Mutating a minibinder against a halobacterial PadR protein

The target was the transcription regulator PadR N-terminal domain-containing protein from Halobacteria.

Target sequence: MAKWLQSGRRRDMCVLLAAAEDGELSGQRLKTRLERRYDTRIEPQSFYGALDALESAGFVVHREDGIADKYSLTEAGEQRLRNQFEWMREALSEES

Starting binder sequence: SKAREESYIYWMLALTSLFVRKGDVASATSVFDFLNDFASKTTDDPKIIAQVQTVGAKVEKLAQ

Modelled complex:
Amino acid sequence: MAKWLQSGRRRDMCVLLAAAEDGELSGQRLKTRLERRYDTRIEPQSFYGALDALESAGFVVHREDGIADKYSLTEAGEQRLRNQFEWMREALSEES
Amino acid sequence: SKAREESYIYWMLALTSLFVRKGDVASATSVFDFLNDFASKTTDDPKIIAQVQTVGAKVEKLAQ
């Protein structure tokens, strides 16, 4: 239900994909932006492991036709990000 | 905390942008209205304010 909120990295990866101007990023660009957000280096194995988990769960899709190496949210990934936002919004409103 | 509130703002900016790309006026407007109110109460950072305004203009254009 709120697993992604407990794992901020996977949530933030999806946030960055949703924010991307064309709705997609290469793996390297996603990693660079995530590292910039945390102001720290992330080991490639750790980063791509998290990305593989999102892909296996059906939340992210990878395109590799030709030289393109692009990741984007699936409809399921978009819906999960929205559902997690609704949880957060209700929690913030109740604190007030 | 300031870092936590900033994360929420970037989350809402991302969702608003997503809904604008999908042409989902109702969802984009709903998230943006909450984002705009939340950001106005939590930050004075001019970079964040500019990003909210940019996304707001996209929502308005979508709604036309």

All structures and binding effects described here were computed rather than measured.

The first trial made the mutation Lys22Tyr in the binder's first helix, and predicted affinity fell sharply. Lys22 had formed a salt bridge with the target's Glu78, a pairing that neutral tyrosine cannot reproduce. Losing it was a plausible cause, although the variant could not be placed reliably on the target. The starting design remained the current lead.

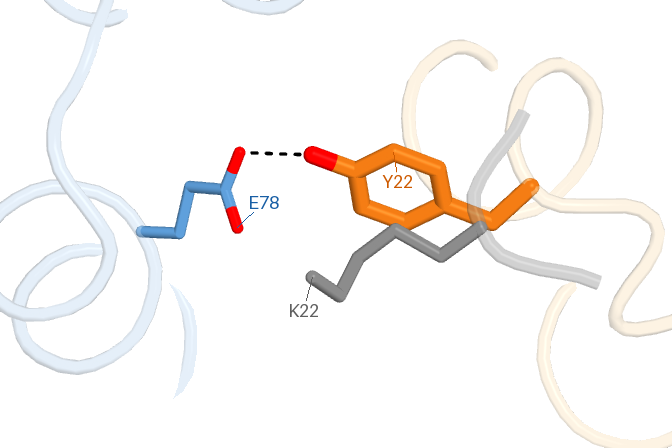
Lys22Tyr beside the target's Glu78, with the old side chain in gray, the new one in orange and the target residue in blue. Here and below, any dashes link polar atoms that lie close in one sampled model; the description keeps to bonds found in a majority of the models.

Arg4Tyr, near the beginning of the same helix, was predicted to be tolerated. Neither arginine nor tyrosine kept a steady hold on the target, which probably explained why the exchange mattered so little. It was not carried forward.

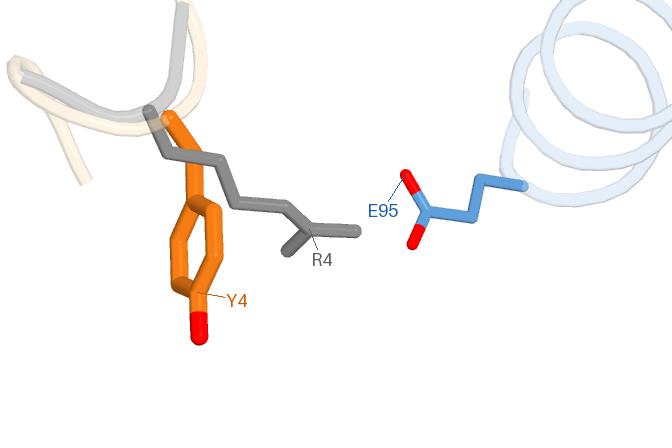
Arg4Tyr, shown with the target's Glu95.

Next came Met12Trp, also in the first helix, and it was predicted to be advantageous. Methionine had rested against the target's Phe85, while tryptophan reached both Phe85 and Met88. The broad ring may have covered this hydrophobic patch better, even though the binder's Tyr8 lost contact with target Leu92, and its Trp11 with target Leu81. This variant became the current lead.

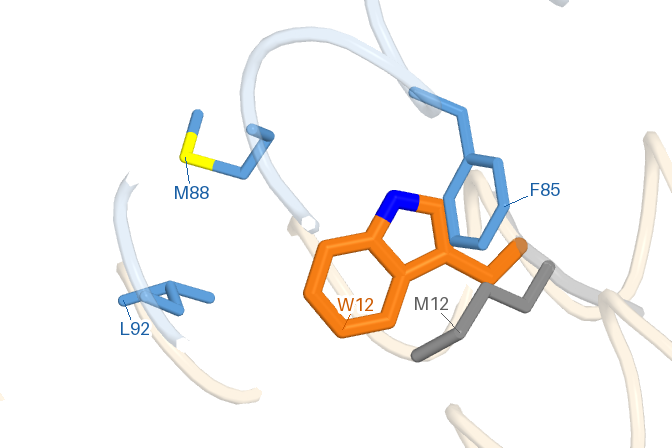
Met12Trp with the target's Phe85, Met88 and Leu92.

With Trp12Tyr at the same position, predicted affinity fell steeply. The packing against the target's Phe85 and Met88 gave way to a complex with no dependable arrangement. An aromatic ring alone was apparently not enough, perhaps because tyrosine brought a hydroxyl into a nonpolar patch. Trp12 stayed.

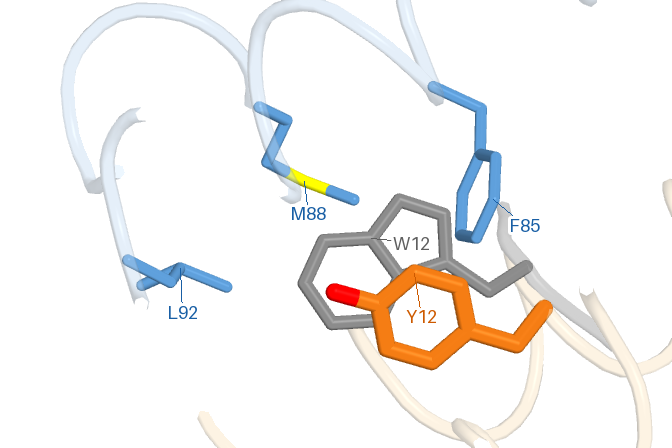
Trp12Tyr with the target's Phe85, Met88 and Leu92.

The next trial paired Ala14Phe with Leu15Phe in the first helix, and was predicted to be severely damaging. The binder's Ala14 had nestled against target Val15, Ala18 and Ala19, and its Leu15 against target Leu81, Arg82 and Phe85. No convincing binding mode remained. Two bulky rings may have overfilled a close fit, but neither mutation could be blamed individually, and both were dropped.

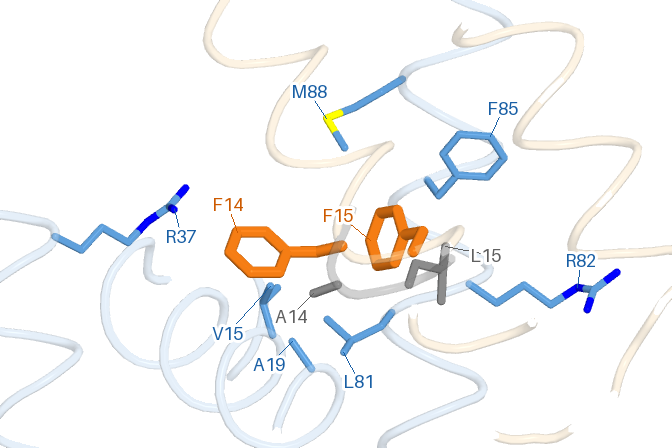
Ala14Phe and Leu15Phe among target residues including Val15, Ala19, Leu81, Arg82 and Phe85.

Leu15Ala and Arg21His were then combined with Phe38Met in the second helix. Predicted affinity fell far below that of the current lead. The leucine had lain against the target's Leu81, Arg82 and Phe85, the arginine had hydrogen-bonded to the backbone of its Ala18 and Ala20, and the phenylalanine had touched its Leu92. Smaller side chains could have sacrificed both packing and reach, though the modelled complex was too uncertain to tell.

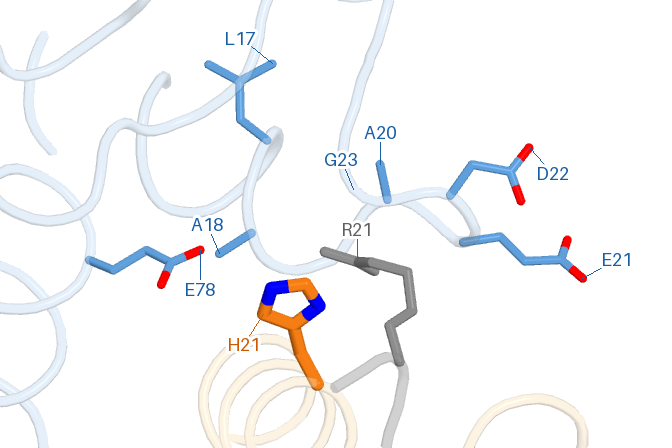
Arg21His with the target's Ala18, Ala20 and neighbouring residues.

Another set, Tyr8Glu, Leu15Val and Phe34Ile, spanned both helices and was predicted to be highly damaging. The original residues had together covered the target's Leu81, Arg82, Phe85, Met88, Arg89 and Leu92, a stripe along one helix. The variant had no trustworthy placement and was set aside. Trimming nonpolar side chains while putting a charge beside Met88 may have left that stripe poorly matched.

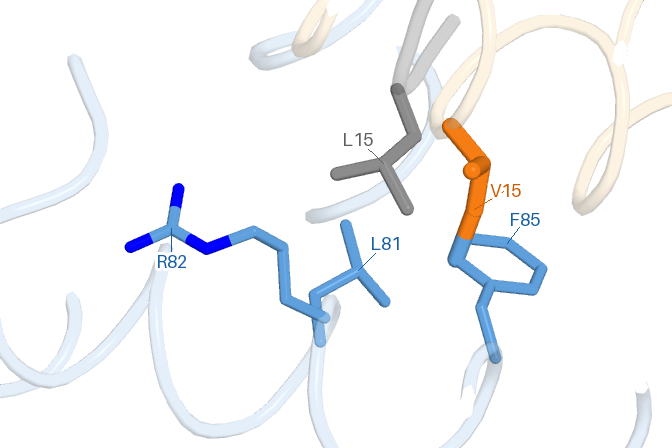
Leu15Val with the target's Leu81, Arg82 and Phe85.

Val31Ala, alone in the second helix, brought a large fall in predicted affinity. Alanine still touched the target's Phe85, as valine had, but the binder's Phe34 lost that ring and its Ala14 lost target Ala18, while its Trp12 picked up target Arg89. The valine thus seemed to support the packing around it, and it was retained.

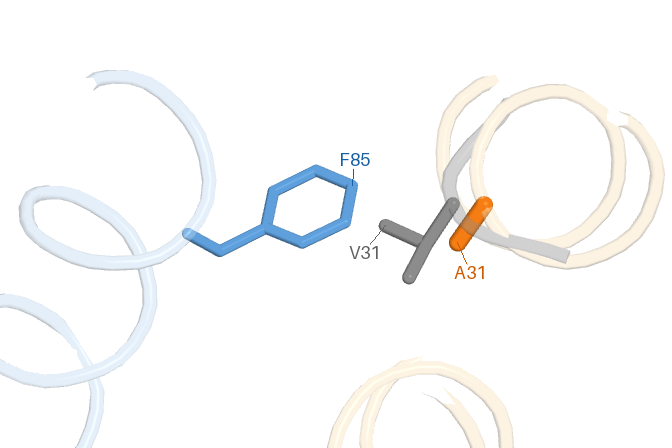
Val31Ala beside the target's Phe85.

A longer side chain at that site, Val31Met, was predicted to be strongly damaging. Methionine also reached the target's Phe85, but the binder's Trp11 no longer did. Taken with the alanine result, this suggested that touching Phe85 was insufficient, and that compact, branched valine let its neighbours settle around the ring too. The current lead was unchanged.

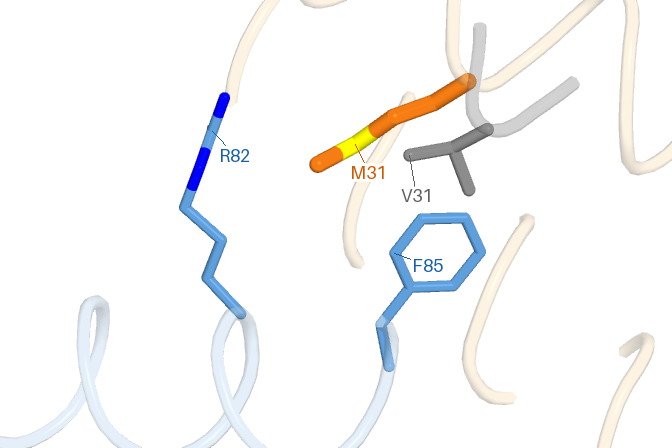
Val31Met with the target's Arg82 and Phe85.

When Trp12Met was made together with Phe34Val, predicted affinity fell a long way. Methionine preserved the contacts with target Phe85 and Met88. Valine at position 34 kept Phe85 but missed the target's Arg89 and Leu92, which phenylalanine had spanned. Because the starting design also had Met12 and trailed the current lead by less, the shortened residue 34 probably added to the loss. Neither mutation was kept.

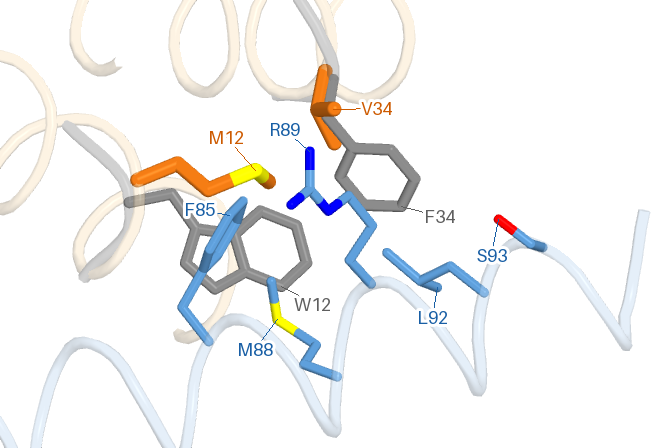
Phe34Val and Trp12Met with target residues including Phe85, Met88, Arg89 and Leu92.

Glu5Asp and Phe19Tyr were tried together in the first helix, and predicted affinity rose. Position 5 had no lasting contact in either form. At position 19, tyrosine kept the ring's packing against the target's Arg82 and added a hydrogen bond to it, while elsewhere the binder's Tyr10 lost target Arg37. The new bond was a reasonable explanation, but the mutations were not tested separately. Both passed into the current lead.

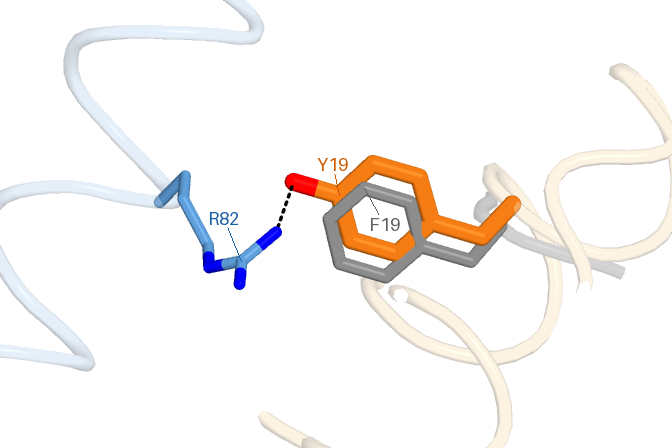
Phe19Tyr beside the target's Arg82.

Trp12Met with Val31Thr was predicted to be damaging. Tryptophan by now spanned the target's Phe85, Met88 and Leu92, whereas methionine met only Phe85. Threonine gave up valine's contact with that ring and merely grazed target Arg89. The binder's Tyr8, Tyr10 and Trp11 gained contacts, but its Tyr19 and Ser27 lost hydrogen bonds to target Arg82. A polar group at position 31 may have been a poor match, though its effect was not isolated. The pair was discarded.

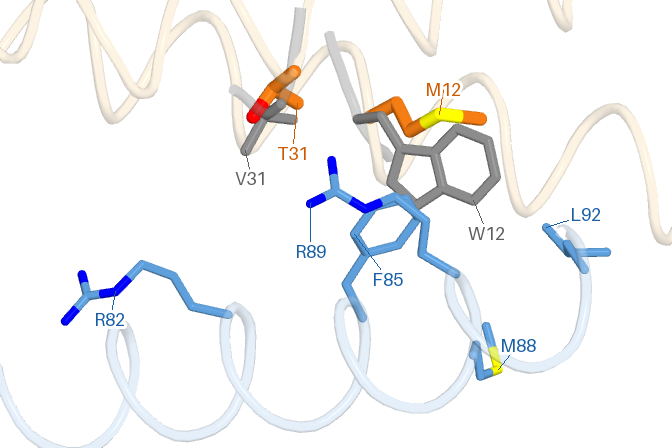
Trp12Met and Val31Thr with the target's Arg82, Phe85, Met88, Arg89 and Leu92.

The following trial joined Leu15Trp to Lys22Tyr, and predicted affinity fell drastically. The leucine's packing against target Leu81, Arg82 and Phe85 and the lysine's salt bridge to target Glu78 were replaced by no clear binding arrangement. Tryptophan may have been too large, but Lys22Tyr had already done badly alone, so this said little about position 15. The current lead stood.

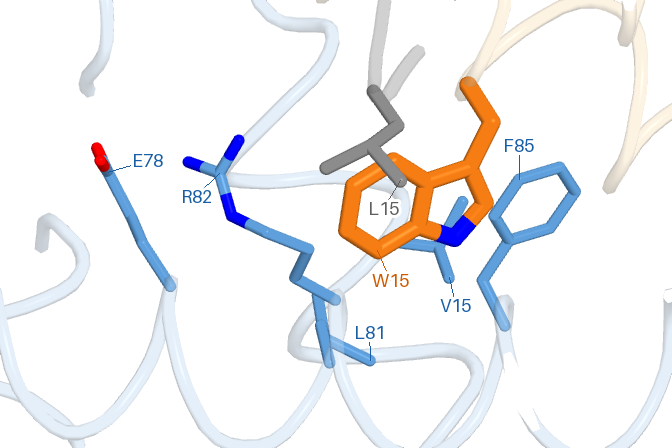
Leu15Trp with the target's Val15, Glu78, Leu81, Arg82 and Phe85.

Trp12Lys and Ala14Tyr together were predicted to be very damaging. One put a charge where tryptophan had covered the target's Phe85, Met88 and Leu92, and the other put a large ring where alanine had fitted against its Val15, Ala18 and Ala19. Buried charge and crowding were both possible causes, but the variant's position on the target was unresolved. It went no further.

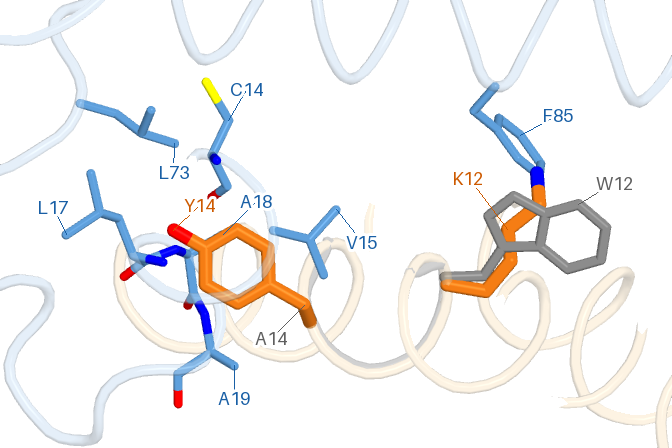
Ala14Tyr and Trp12Lys, with the variant laid onto the earlier design's pose, near target residues including Val15, Ala18, Ala19 and Phe85.

For Ser27Trp, in the second helix, predicted affinity fell. Serine had hydrogen-bonded to the target's Arg82. Tryptophan instead leaned on Arg82, Phe85 and Glu86, and the binder's Tyr19 lost its packing against Arg82. The wider contact apparently did not repay what it displaced, so serine stayed.

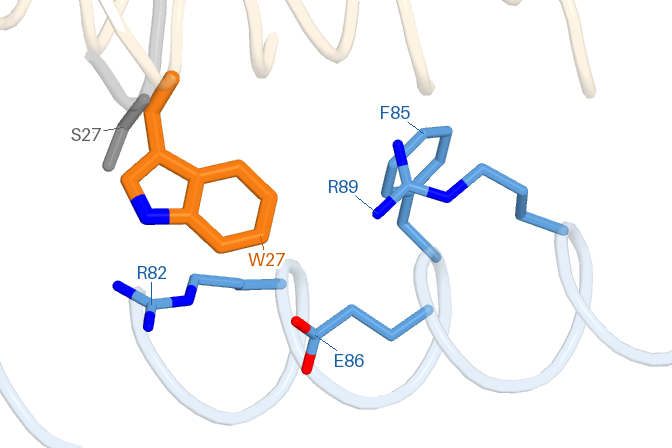
Ser27Trp with the target's Arg82, Phe85, Glu86 and Arg89.

The combination of Glu6Val, Arg21Ile and Ser27Glu was predicted to be severely damaging. Position 6 had no stable partner before or after. Arg21 had hydrogen-bonded to the backbone of target Ala18 and Ala20 and rested on Gly23, while isoleucine, whose side chain cannot donate such bonds, only brushed Ala20 and Glu21. Glutamate at binder position 27 lost serine's bond to target Arg82 and found no replacement. These polar losses probably contributed, and the set was rejected.

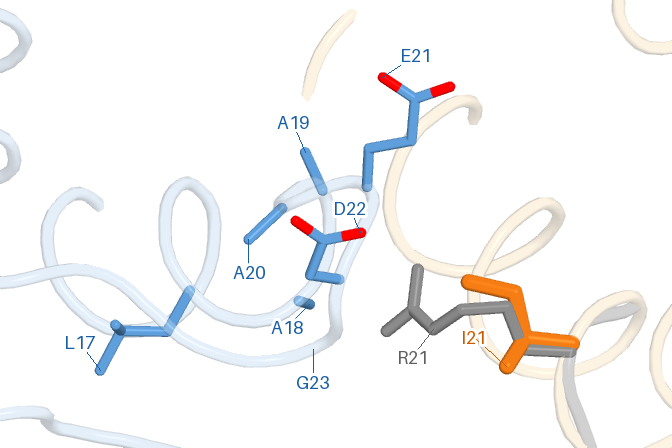
Arg21Ile beside the target segment from Leu17 to Gly23.

Trp11Gln, Trp12Met and Ser30Glu came next, and together they were predicted to be advantageous. Gln11 retained contact with the target's Arg11, Val15 and Met88 but gave up Leu81, Gln84 and Phe85, and Met12 kept only Phe85. In the second helix, serine's hydrogen bond to target Arg89 became glutamate's salt bridges to both Arg82 and Arg89. The binder's Ser7 gained a hydrogen bond to target Arg11, and its Tyr8 and Tyr10 regained target Leu92 and Arg37, although its Ser27 lost the bond to Arg82. Better charge pairing may have outweighed the reduced aromatic packing, but no single mutation could take the credit. All three entered the current lead.

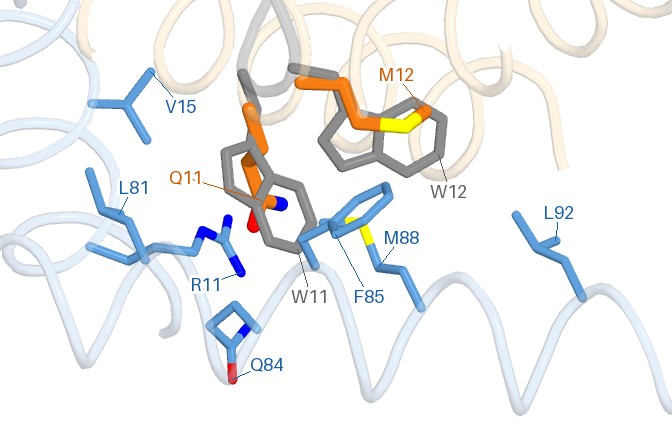
Trp11Gln and Trp12Met with target residues including Arg11, Val15, Phe85 and Met88.

Ser27Tyr was predicted to be tolerated, leaving expected affinity about level. Serine now scarcely reached the target's Arg82, and tyrosine lay against it. However, the binder's Glu30 lost its salt bridge to that arginine, and its Ser7 lost the hydrogen bond to target Arg11. Gains and losses seemed to cancel, and the mutation was not adopted.

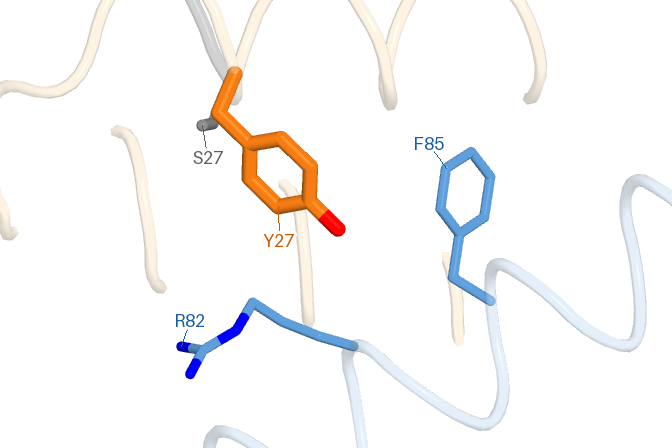
Ser27Tyr with the target's Arg82 and Phe85.

The best design overall therefore carried Glu5Asp, Trp11Gln, Phe19Tyr and Ser30Glu, with position 12 back at methionine. Its predicted affinity was far above that of the start, and its interface was modelled with confidence.

Final binder sequence: SKARDESYIYQMLALTSLYVRKGDVASATEVFDFLNDFASKTTDDPKIIAQVQTVGAKVEKLAQ

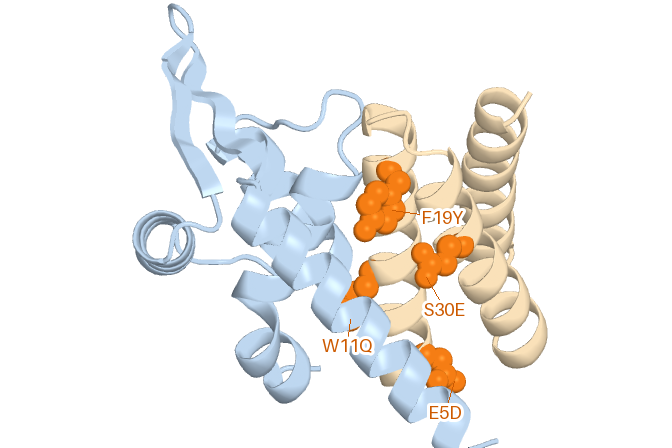
The whole final complex, with the target in pale blue, the binder in pale orange and the side chains that differ from the start as orange spheres.

Taken together, the predictions favored a closely fitted hydrophobic core along the target's Leu81, Phe85, Met88 and Leu92. The binder's Met12, Leu15, Val31 and Phe34 surrounded Phe85, with its Tyr8 and Phe38 extending the cover to Leu92. Position 31 did best with valine, and position 12 accepted methionine or tryptophan, depending on its neighbours. A small residue at 14, leucine at 15 and an aromatic ring at 34 also appeared preferable, though that evidence came from combined mutations.

Around this core, the predictions favored matched polar partners: Lys22 for the target's Glu78, Arg21 for the target backbone at Ala18 and Ala20, and Glu30 for the target's Arg82 and Arg89. Gln11 and Tyr19, each adopted alongside other mutations, lay against the target's Arg11 and Arg82, respectively. The changes to avoid were tyrosine at binder positions 12 and 22, a smaller or larger residue at 31, and tryptophan at 27, and probably also bulk at 14 or a charge within the hydrophobic core.